# Substitutions in an antibody Fv modelled against a Campylobacterota DUF86 protein

The starting design was an antibody Fv that sat against a mostly helical surface of a DUF86 domain-containing protein from Campylobacterota. All structures and binding effects described here came from computational prediction, not from experiments.

Target sequence: MYDKEIVIDLLHHMIDATEKILHRNRDICSIDDYLQDDNSLMLLDSICMQLIAIGEAVKKIDKETDKKLFKNYTTIPWREVAGMRDILSHHYFDLNAEVVYEVTTEHILNLQTVLKEILNDYP

Starting design: VH: EVQLQQPGPVLVKPGASVRMSCKASGYTFTDHDMNWVKQSHGKSLEWIGIIDPDDGEAKYNQKFKGKATLTVDTSSSTAYMELNSLTSEDSAVYYCTRTQQLRPWYSTIAYWGQGTSVTVSS VL: DVVLTQTPLSLPVNIGDQASISCKSTKSLPYSKDNSYLDWYLQKPGQSPQLLIYLASKRLSGVPDRFSGSGSGTDFTLKISRVEAEDLGVYYCFQNGDDYTFGSGTKLEIK

Structure prediction before any mutation:
């Protein structure tokens, strides 16, 4: 009913994005670490871009699968994951730093685990 | 501006059904879940259920299963709740409410209609 | 089945007083290390409820800083540092960590 190659590619892009986020965040110990200098702000921006890309990939997979794929993986709030662009569209770096810190420390590893499960279960 | 427009007071007879509307504007209707909440006179608020307007799938508080039915009409950006087999215990104000994502993994009820007062009397 | 118990049920105050409202949950509602699935609403006379505090302690944009929320585990508190006339109404705690449940309400009213 849907193009399996498109969905598999999107899942791989999402997993790759979570790997980039985990790597880029490896030395971050507090919200303030994102705000120390231009390099830290560039790091923050790069993580924001990966979170937005993940959210857009969720929307594309839902459209491609008629919302049938993610429905079976209820431990992830997929609607909220898809909403990352709207959350991150603030004008203040410190507000984005707080959001990014929360996602990276509390949620991103679980998301990656579930994405890998989906990919392994995919026929 | 987000707005949820609900009809004014209704008077209904015991045993009847009532269907009330919640017309949404100021946002993309299918992007946000819609909830319904009951407020009985002199009582606390009770959550009735939630509906995803994108696919029409609803989830109910167990207390209201079989009593309430939630539907949507995406072409008119309107959510509906039907209450069946009305009794005096169903006399209340009924609010439609919309979720808002406030944090990456957090949504809550943030926007409320003005409420529809339902009075069930002979 | 989460039950939220608010105390007091009625809180008479003078304008300018400090007010404190308690909400106790039958189970913990952790969102993160520091935050819980607990919100506070105000319903002014003749109005719909309005969100004030989310995640136990985070003020919604536009809510005055005289409102503060705190708590962890099962015990939560809403404080108003200096009550104004526009603060009068009924306050509800609300949890969305395990289904949705409202507290019984606390009426803040003039002495």
């Amino acid at each position: 009913m849907y193009d399996k190659e498109i969905v598999i590619d999107l899942l791989h892009h999402m997993i790759d994005a979570t790997e980039k986020i985990l790597h880029r965040n490896r030395d971050i110990c507090s919200i303030d670490d994102y705000l120390q200098d231009d390099n830290s702000l560039m790091l923050l921006d790069s993580i924001c871009m990966q979170l937005i890309a993940i959210g857009e990939a969720v929307k594309k997979i839902d459209k491609e699968t008629d919302k049938k794929l993610f429905k079976n993986y209820t431990t992830i709030p997929w609607r909220e994951v898809a909403g990352m662009r709207d959350i991150l569209s603030h004008h203040y770096f410190d507000l984005n730093a707080e959001v990014v810190y929360e996602v990276t420390t509390e949620h991103i590893l679980n998301l990656q685990t579930v994405l890998k499960e989906i990919l392994n279960d995919y026929p | 501006e987000v707005q949820l427009q609900q009809p004014g007071p209704v008077l209904v007879k015991p045993g009847a059904s009532v269907r009330m509307s919640c017309k949404a504007s100021g946002y993309t209707f299918t992007d946000h879940d819609m909830n319904w909440v009951k407020q009985s006179h002199g009582k606390s608020l009770e959550w009735i259920g939630i509906i995803d307007p994108d696919d029409g799938e609803a989830k109910y508080n167990q207390k209201f299963k079989g009593k309430a039915t939630l539907t949507v009409d995406t072409s008119s950006s309107t959510a509906y709740m039907e209450l069946n087999s009305l009794t005096s215990e169903d006399s209340a104000v009924y609010y439609c409410t919309r979720t808002q994502q406030l944090r990456p993994w957090y949504s809550t009820i943030a926007y409320w209609g003005q409420g529809t007062s339902v009075t069930v009397s002979s | 089945d989460v039950v939220l118990t608010q105390t007091p049920l009625s809180l008479p105050v003078n304008i300018g007083d400090q007010a404190s409202i308690s909400c106790k949950s039958t189970k913990s509602l952790p969102y993160s290390k520091d935050n819980s699935y607990l919100d506070w609403y105000l319903q002014k006379p003749g109005q719909s409820p309005q969100l004030l505090i989310y995640l136990a302690s985070k003020r919604l944009s536009g809510v005055p800083d005289r409102f503060s929320g705190s708590g962890s585990g099962t015990d939560f508190t809403l404080k108003i540092s200096r009550v104004e006339a526009e603060d009068l109404g009924v306050y509800y705690c609300f949890q969305n960590g395990d289904d949705y449940t409202f507290g019984s309400g606390t009426k803040l009213e003039i002495k």

Residues were numbered sequentially along each chain. Heavy-chain D31, D33, D52 and D54 gathered around target K67 and R79. In CDR-H3, heavy-chain Q101 and S107 hydrogen-bonded to target E80, while heavy-chain P104 and W105 lay on a largely nonpolar patch around target V103. Light-chain Y31 and S32 met target E102 and E106.

1. The first mutant combined heavy-chain R103F with light-chain K33R. The original arginine formed salt bridges with target E98 and E102, and the lysine grazed target E106. Predicted binding was improved, and both substitutions were kept. Heavy-chain F103 rested against target E98, V99 and E102, while light-chain R33 formed a salt bridge with target E106. Either the added nonpolar contact or the new charge pair could have helped.

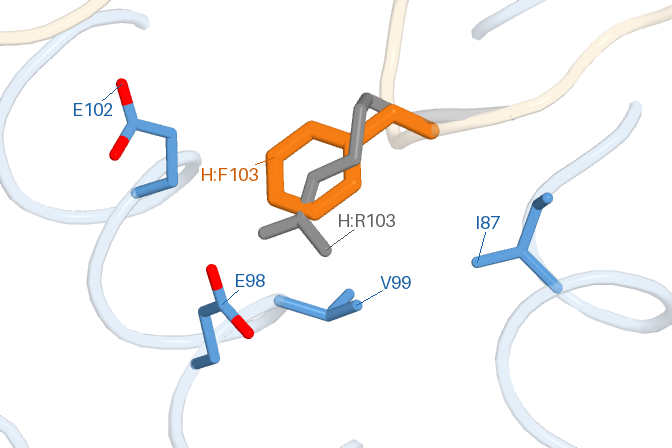
Heavy-chain R103F beside target I87, E98, V99 and E102, with the old side chain in gray, the new one in orange and target residues in blue. The close-ups each come from a single predicted structure, whose polar contacts are dashed; the description keeps to bonds found in a majority of the models.

2. Heavy-chain L102Y and P104K replaced a leucine that brushed target I87 and a proline that lay against target M84, I87, V99 and V103. The calculation strongly disfavored the pair, and it was dropped. No reliable bound structure emerged. Placing a charged lysine on a hydrophobic patch was a plausible cause, although the tyrosine may also have contributed.

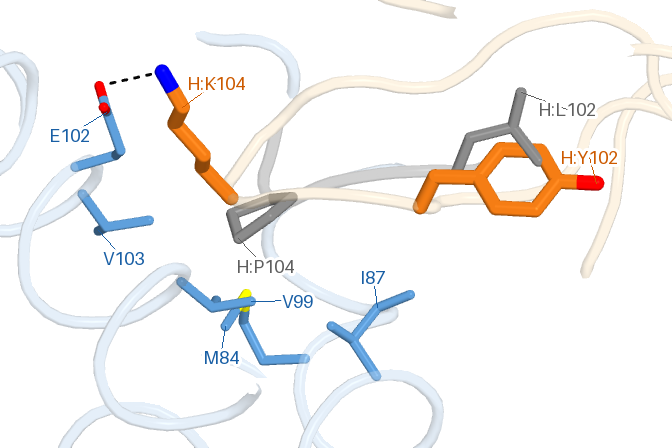
Heavy-chain P104K and L102Y with target M84, I87, V99, E102 and V103.

3. Heavy-chain P104M changed the same proline, together with heavy-chain E57L at a glutamate paired with target K71. Predicted binding was reduced, so neither was retained. The methionine contacted target M84, L88, V99 and V103, but the leucine found no stable partner. The cost may have come from the lost salt bridge, the longer side chain in CDR-H3, or both.

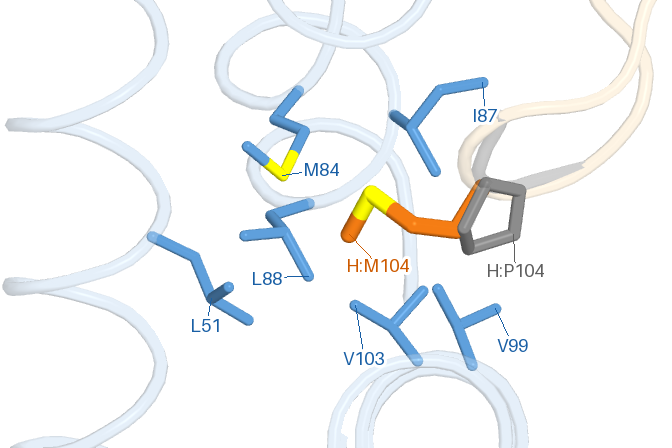
Heavy-chain P104M with target L51, M84, I87, L88, V99 and V103.

4. Heavy-chain D33T replaced a CDR-H1 aspartate that formed a salt bridge with target R79. Predicted binding was essentially unchanged, and the aspartate stayed. The threonine still leaned on that arginine, and heavy-chain D55 gained a salt bridge to target K67, which perhaps offset the missing charge pair.

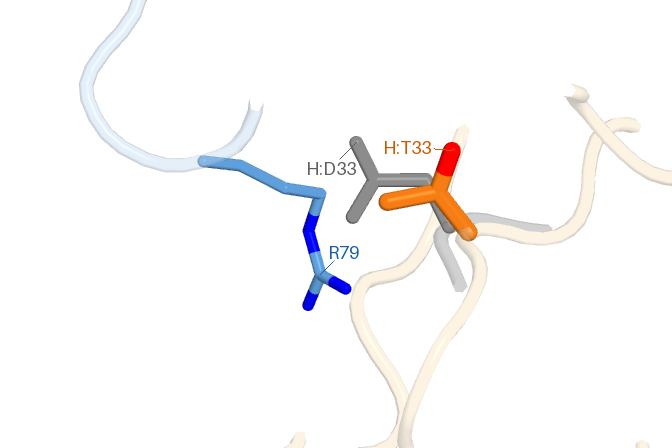
Heavy-chain D33T beside target R79.

5. Heavy-chain Y106R altered a CDR-H3 residue in only marginal contact with target E80. The predicted effect was positive, making this the best design so far. The arginine remained just as peripheral, and light-chain Y31 shifted its hydrogen bonding with target H107. A positive charge near an acidic surface might have helped, but the contacts gave no clear explanation.

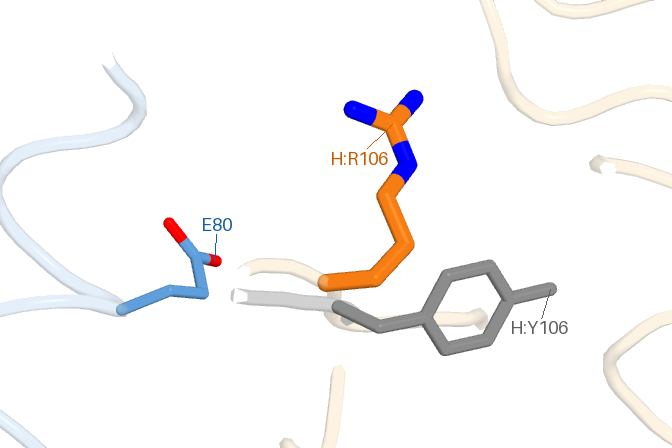
Heavy-chain Y106R beside target E80.

6. This mutant carried heavy-chain D31E and W105F with light-chain Y31F and R33F. Beforehand, the aspartate grazed target R79, and the tryptophan lay among target P77, V81, M84, V103, H107 and L111. The tyrosine contacted target E102 and hydrogen-bonded to target H107, while the arginine skimmed target Y101 and E106. Predicted binding was greatly reduced, and the set was discarded. Light-chain F33 gained packing along target Y101, E102, T105 and E106, but light-chain F31 lost its hold and heavy-chain F105 no longer reached target L111. Removing the tyrosine's hydroxyl may have mattered, though this was not tested separately.

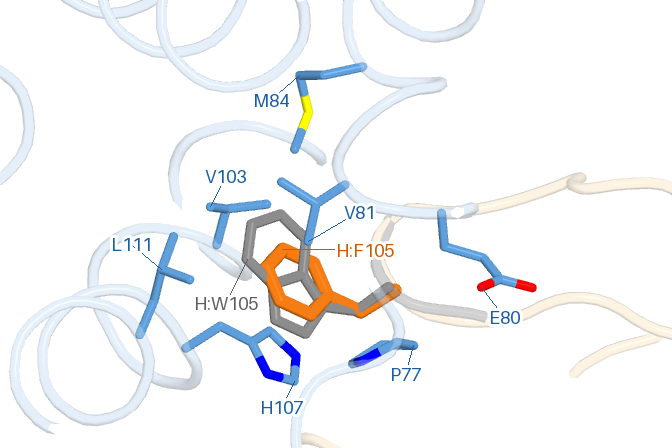
Heavy-chain W105F with target P77, E80, V81, M84, V103, H107 and L111.

7. Heavy-chain P104G removed the proline ring that rested on target M84, V99 and V103. The calculation favored this substitution, and it was carried forward. Glycine itself made only light contact, but its neighbors adjusted: heavy-chain Q101 reached target G83, heavy-chain F103 reached target V99, and heavy-chain W105 exchanged target P77 for E80. A small, flexible residue probably let the loop settle better against the helices.

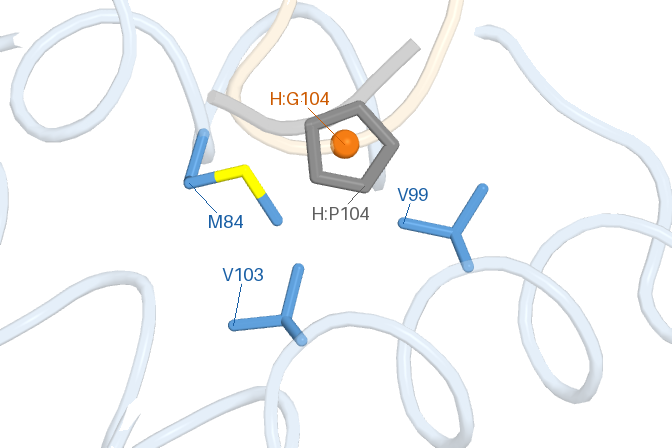
Heavy-chain P104G with target M84, V99 and V103.

8. Light-chain Y37R changed a CDR-L1 tyrosine that had no persistent contact with the target. The predicted effect was about neutral, and the substitution was not adopted. The arginine also lacked a stable partner, which likely explained the indifference.

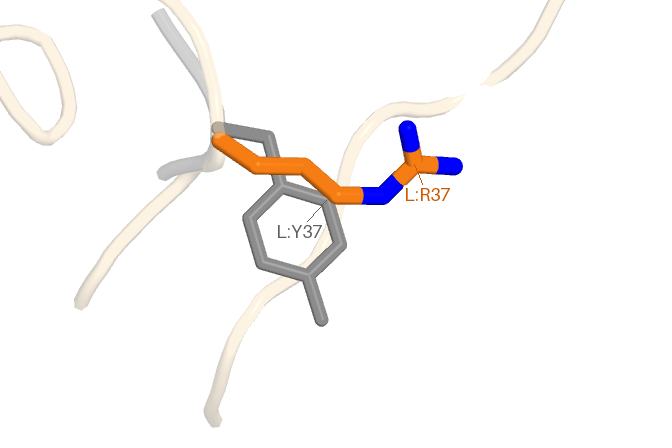
Light-chain Y37R, with no target residue near enough to draw.

9. Heavy-chain H32Y, D52Q and Q101Y were combined with light-chain K58Y. The histidine had brushed target R79, and the aspartate and lysine had formed salt bridges with target R79 and E98, respectively. Heavy-chain Q101 had hydrogen-bonded to the backbone of target E80 and contacted target G83 and I87. The predicted effect was strongly negative, and none was kept. New hydrogen bonds joined heavy-chain Y32 to target D86 and heavy-chain Q52 to target K67 and R79, and nearby aspartates gained salt bridges. These apparently could not make up for losing the original charge pairs and the backbone hydrogen bond, although no single substitution could be blamed.

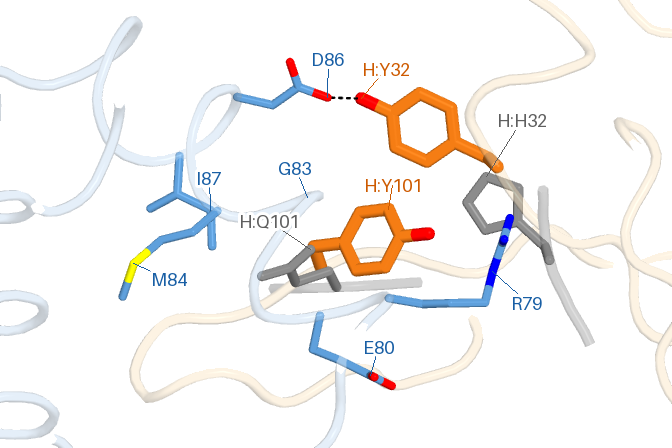
Heavy-chain Q101Y and H32Y with target R79, E80, G83, M84, D86 and I87.

10. Heavy-chain D31E, D54Q and F103V were made alongside light-chain N35Y. Heavy-chain D31 had a backbone hydrogen bond with target R79, and heavy-chain D54 a salt bridge with target K67. The phenylalanine covered target L95, E98, V99 and E102, and the asparagine hydrogen-bonded to target E102. Predicted binding was sharply reduced, so the best design so far stood. The mutant could not be placed on the target with confidence. Removing a charge while shrinking a packing residue may have weakened separate parts of the interface at once.

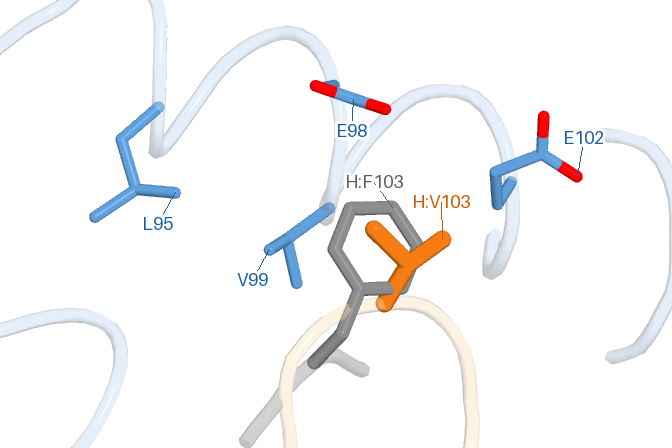
Heavy-chain F103V with target L95, E98, V99 and E102.

11. Heavy-chain R106Y and light-chain R33K restored two starting residues, accompanied by light-chain D34G and Y37R. The heavy-chain arginine had grazed target E80 and the light-chain arginine target Y101 and E106, while the other two residues had no lasting contact. This mutant was favored by the calculation, and all four substitutions were kept. Light-chain K33 made a backbone hydrogen bond with target E106, light-chain Y31 replaced light-chain N35 as a hydrogen-bond partner of target E102, and heavy-chain W105 regained target P77. Light-chain G34 and R37 remained without steady contacts. A more flexible, more positive CDR-L1 may have suited this acidic helix, but the individual contributions were unresolved.

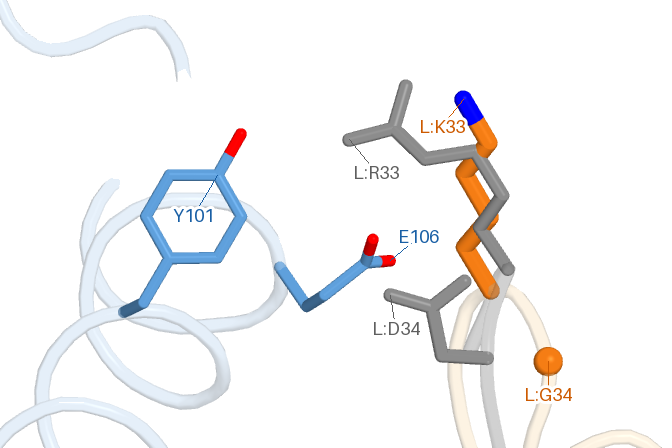
Light-chain R33K and D34G with target Y101 and E106.

12. Heavy-chain L102S replaced a leucine in slight contact with target I87 and H91. The calculation heavily disfavored it, and the leucine stayed. Serine held no contact, and heavy-chain Q101 and F103 lost target G83 and V99, respectively. The hydrogen bond from light-chain Y31 to target E102 also disappeared. The leucine therefore seemed to support the shape of CDR-H3, mattering more than its own contacts suggested.

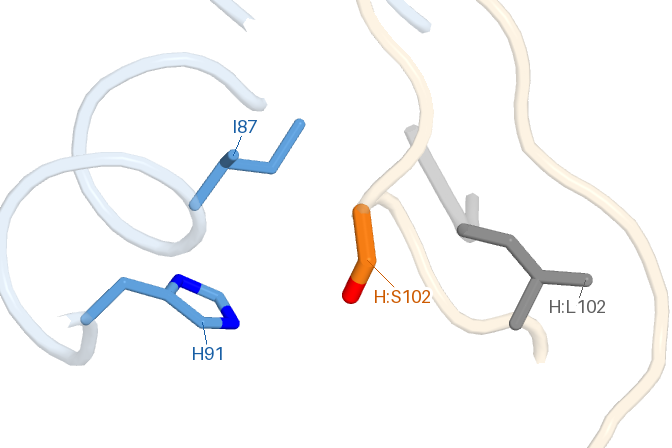
Heavy-chain L102S with target I87 and H91.

13. Light-chain Y31K replaced the tyrosine that hydrogen-bonded to target E102 and lay against both it and target H107. Predicted binding was reduced, and the mutant was set aside. Lysine found no stable contact despite the nearby glutamates, and light-chain S32 also let go of target E102. A complementary charge was apparently no replacement for the ring and its hydroxyl.

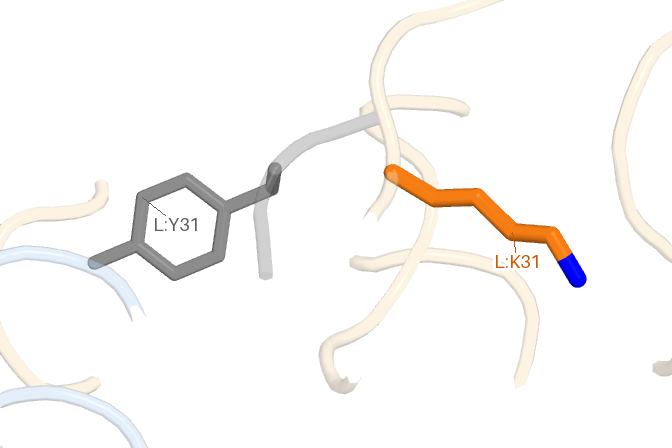
Light-chain Y31K, with the old binder overlaid on the new pose and no target residue near enough to draw.

14. Light-chain Y31V put a small hydrophobic residue in place of the same tyrosine at target E102 and H107. The predicted effect was negative, so the tyrosine remained. Valine did not engage the target, and light-chain K33 lost its backbone hydrogen bond with target E106. Together with the lysine result, this suggested that the site rewarded tyrosine's combination of a flat packing surface and a hydrogen bond.

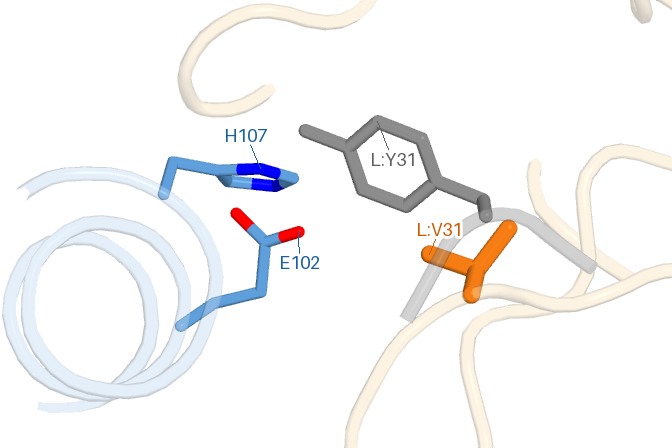
Light-chain Y31V with target E102 and H107.

15. Heavy-chain W105F was tested alone, at a tryptophan surrounded by target P77, E80, V81, M84, V103, H107, I108 and L111. Predicted binding was about unchanged, and the tryptophan was retained. Phenylalanine kept these contacts apart from target I108 and L111, so a smaller aromatic ring appeared sufficient. The large loss in mutant 6 thus probably involved its other substitutions, although the surrounding sequence differed.

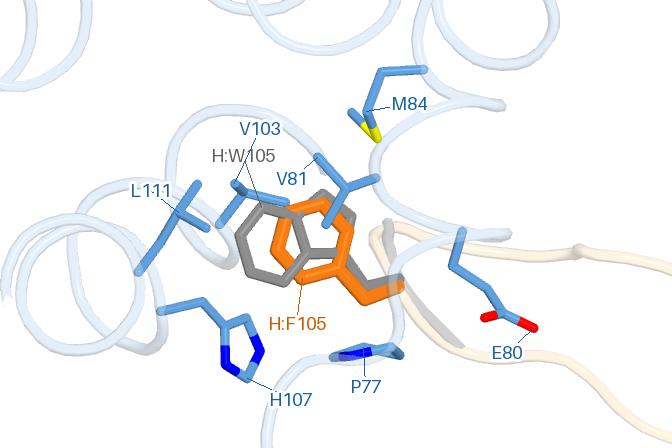
Heavy-chain W105F among target P77, E80, V81, M84, V103, H107 and L111.

The best design overall was mutant 11, with a confidently modelled interface and greatly improved predicted binding relative to the start. Its net substitutions were heavy-chain R103F and P104G and light-chain D34G and Y37R.

Final design: VH: EVQLQQPGPVLVKPGASVRMSCKASGYTFTDHDMNWVKQSHGKSLEWIGIIDPDDGEAKYNQKFKGKATLTVDTSSSTAYMELNSLTSEDSAVYYCTRTQQLFGWYSTIAYWGQGTSVTVSS VL: DVVLTQTPLSLPVNIGDQASISCKSTKSLPYSKGNSRLDWYLQKPGQSPQLLIYLASKRLSGVPDRFSGSGSGTDFTLKISRVEAEDLGVYYCFQNGDDYTFGSGTKLEIK

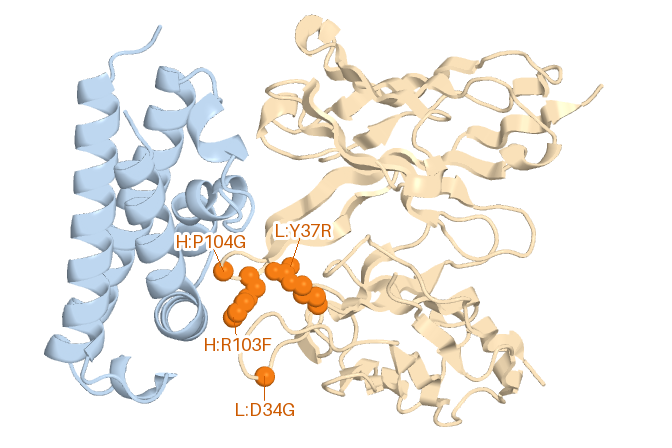
The final complex, with the target in pale blue, the binder in pale orange and side chains that differ from the start as orange spheres.

Against this target, the predictions favored an aromatic CDR-H3 on the helices: tryptophan or phenylalanine at heavy-chain 105 beside target V81, M84 and V103, and probably phenylalanine at heavy-chain 103 over target V99. The loop fared best with glycine at heavy-chain 104 and leucine at heavy-chain 102, while heavy-chain Q101 and S107 hydrogen-bonded to target E80. On one flank, acidic heavy-chain residues 33, 52, 54 and 57 met target K67, K71 and R79, though the first of these tolerated threonine. On the other, light-chain Y31, S32, K33 and K58 engaged target E98, E102 and E106, with the tyrosine preferred to both lysine and valine. The predictions argued against replacing that tyrosine or putting serine at heavy-chain 102. With less certainty, since the evidence came from combined substitutions, they also disfavored long side chains at heavy-chain 104 and the removal of several polar anchors at once.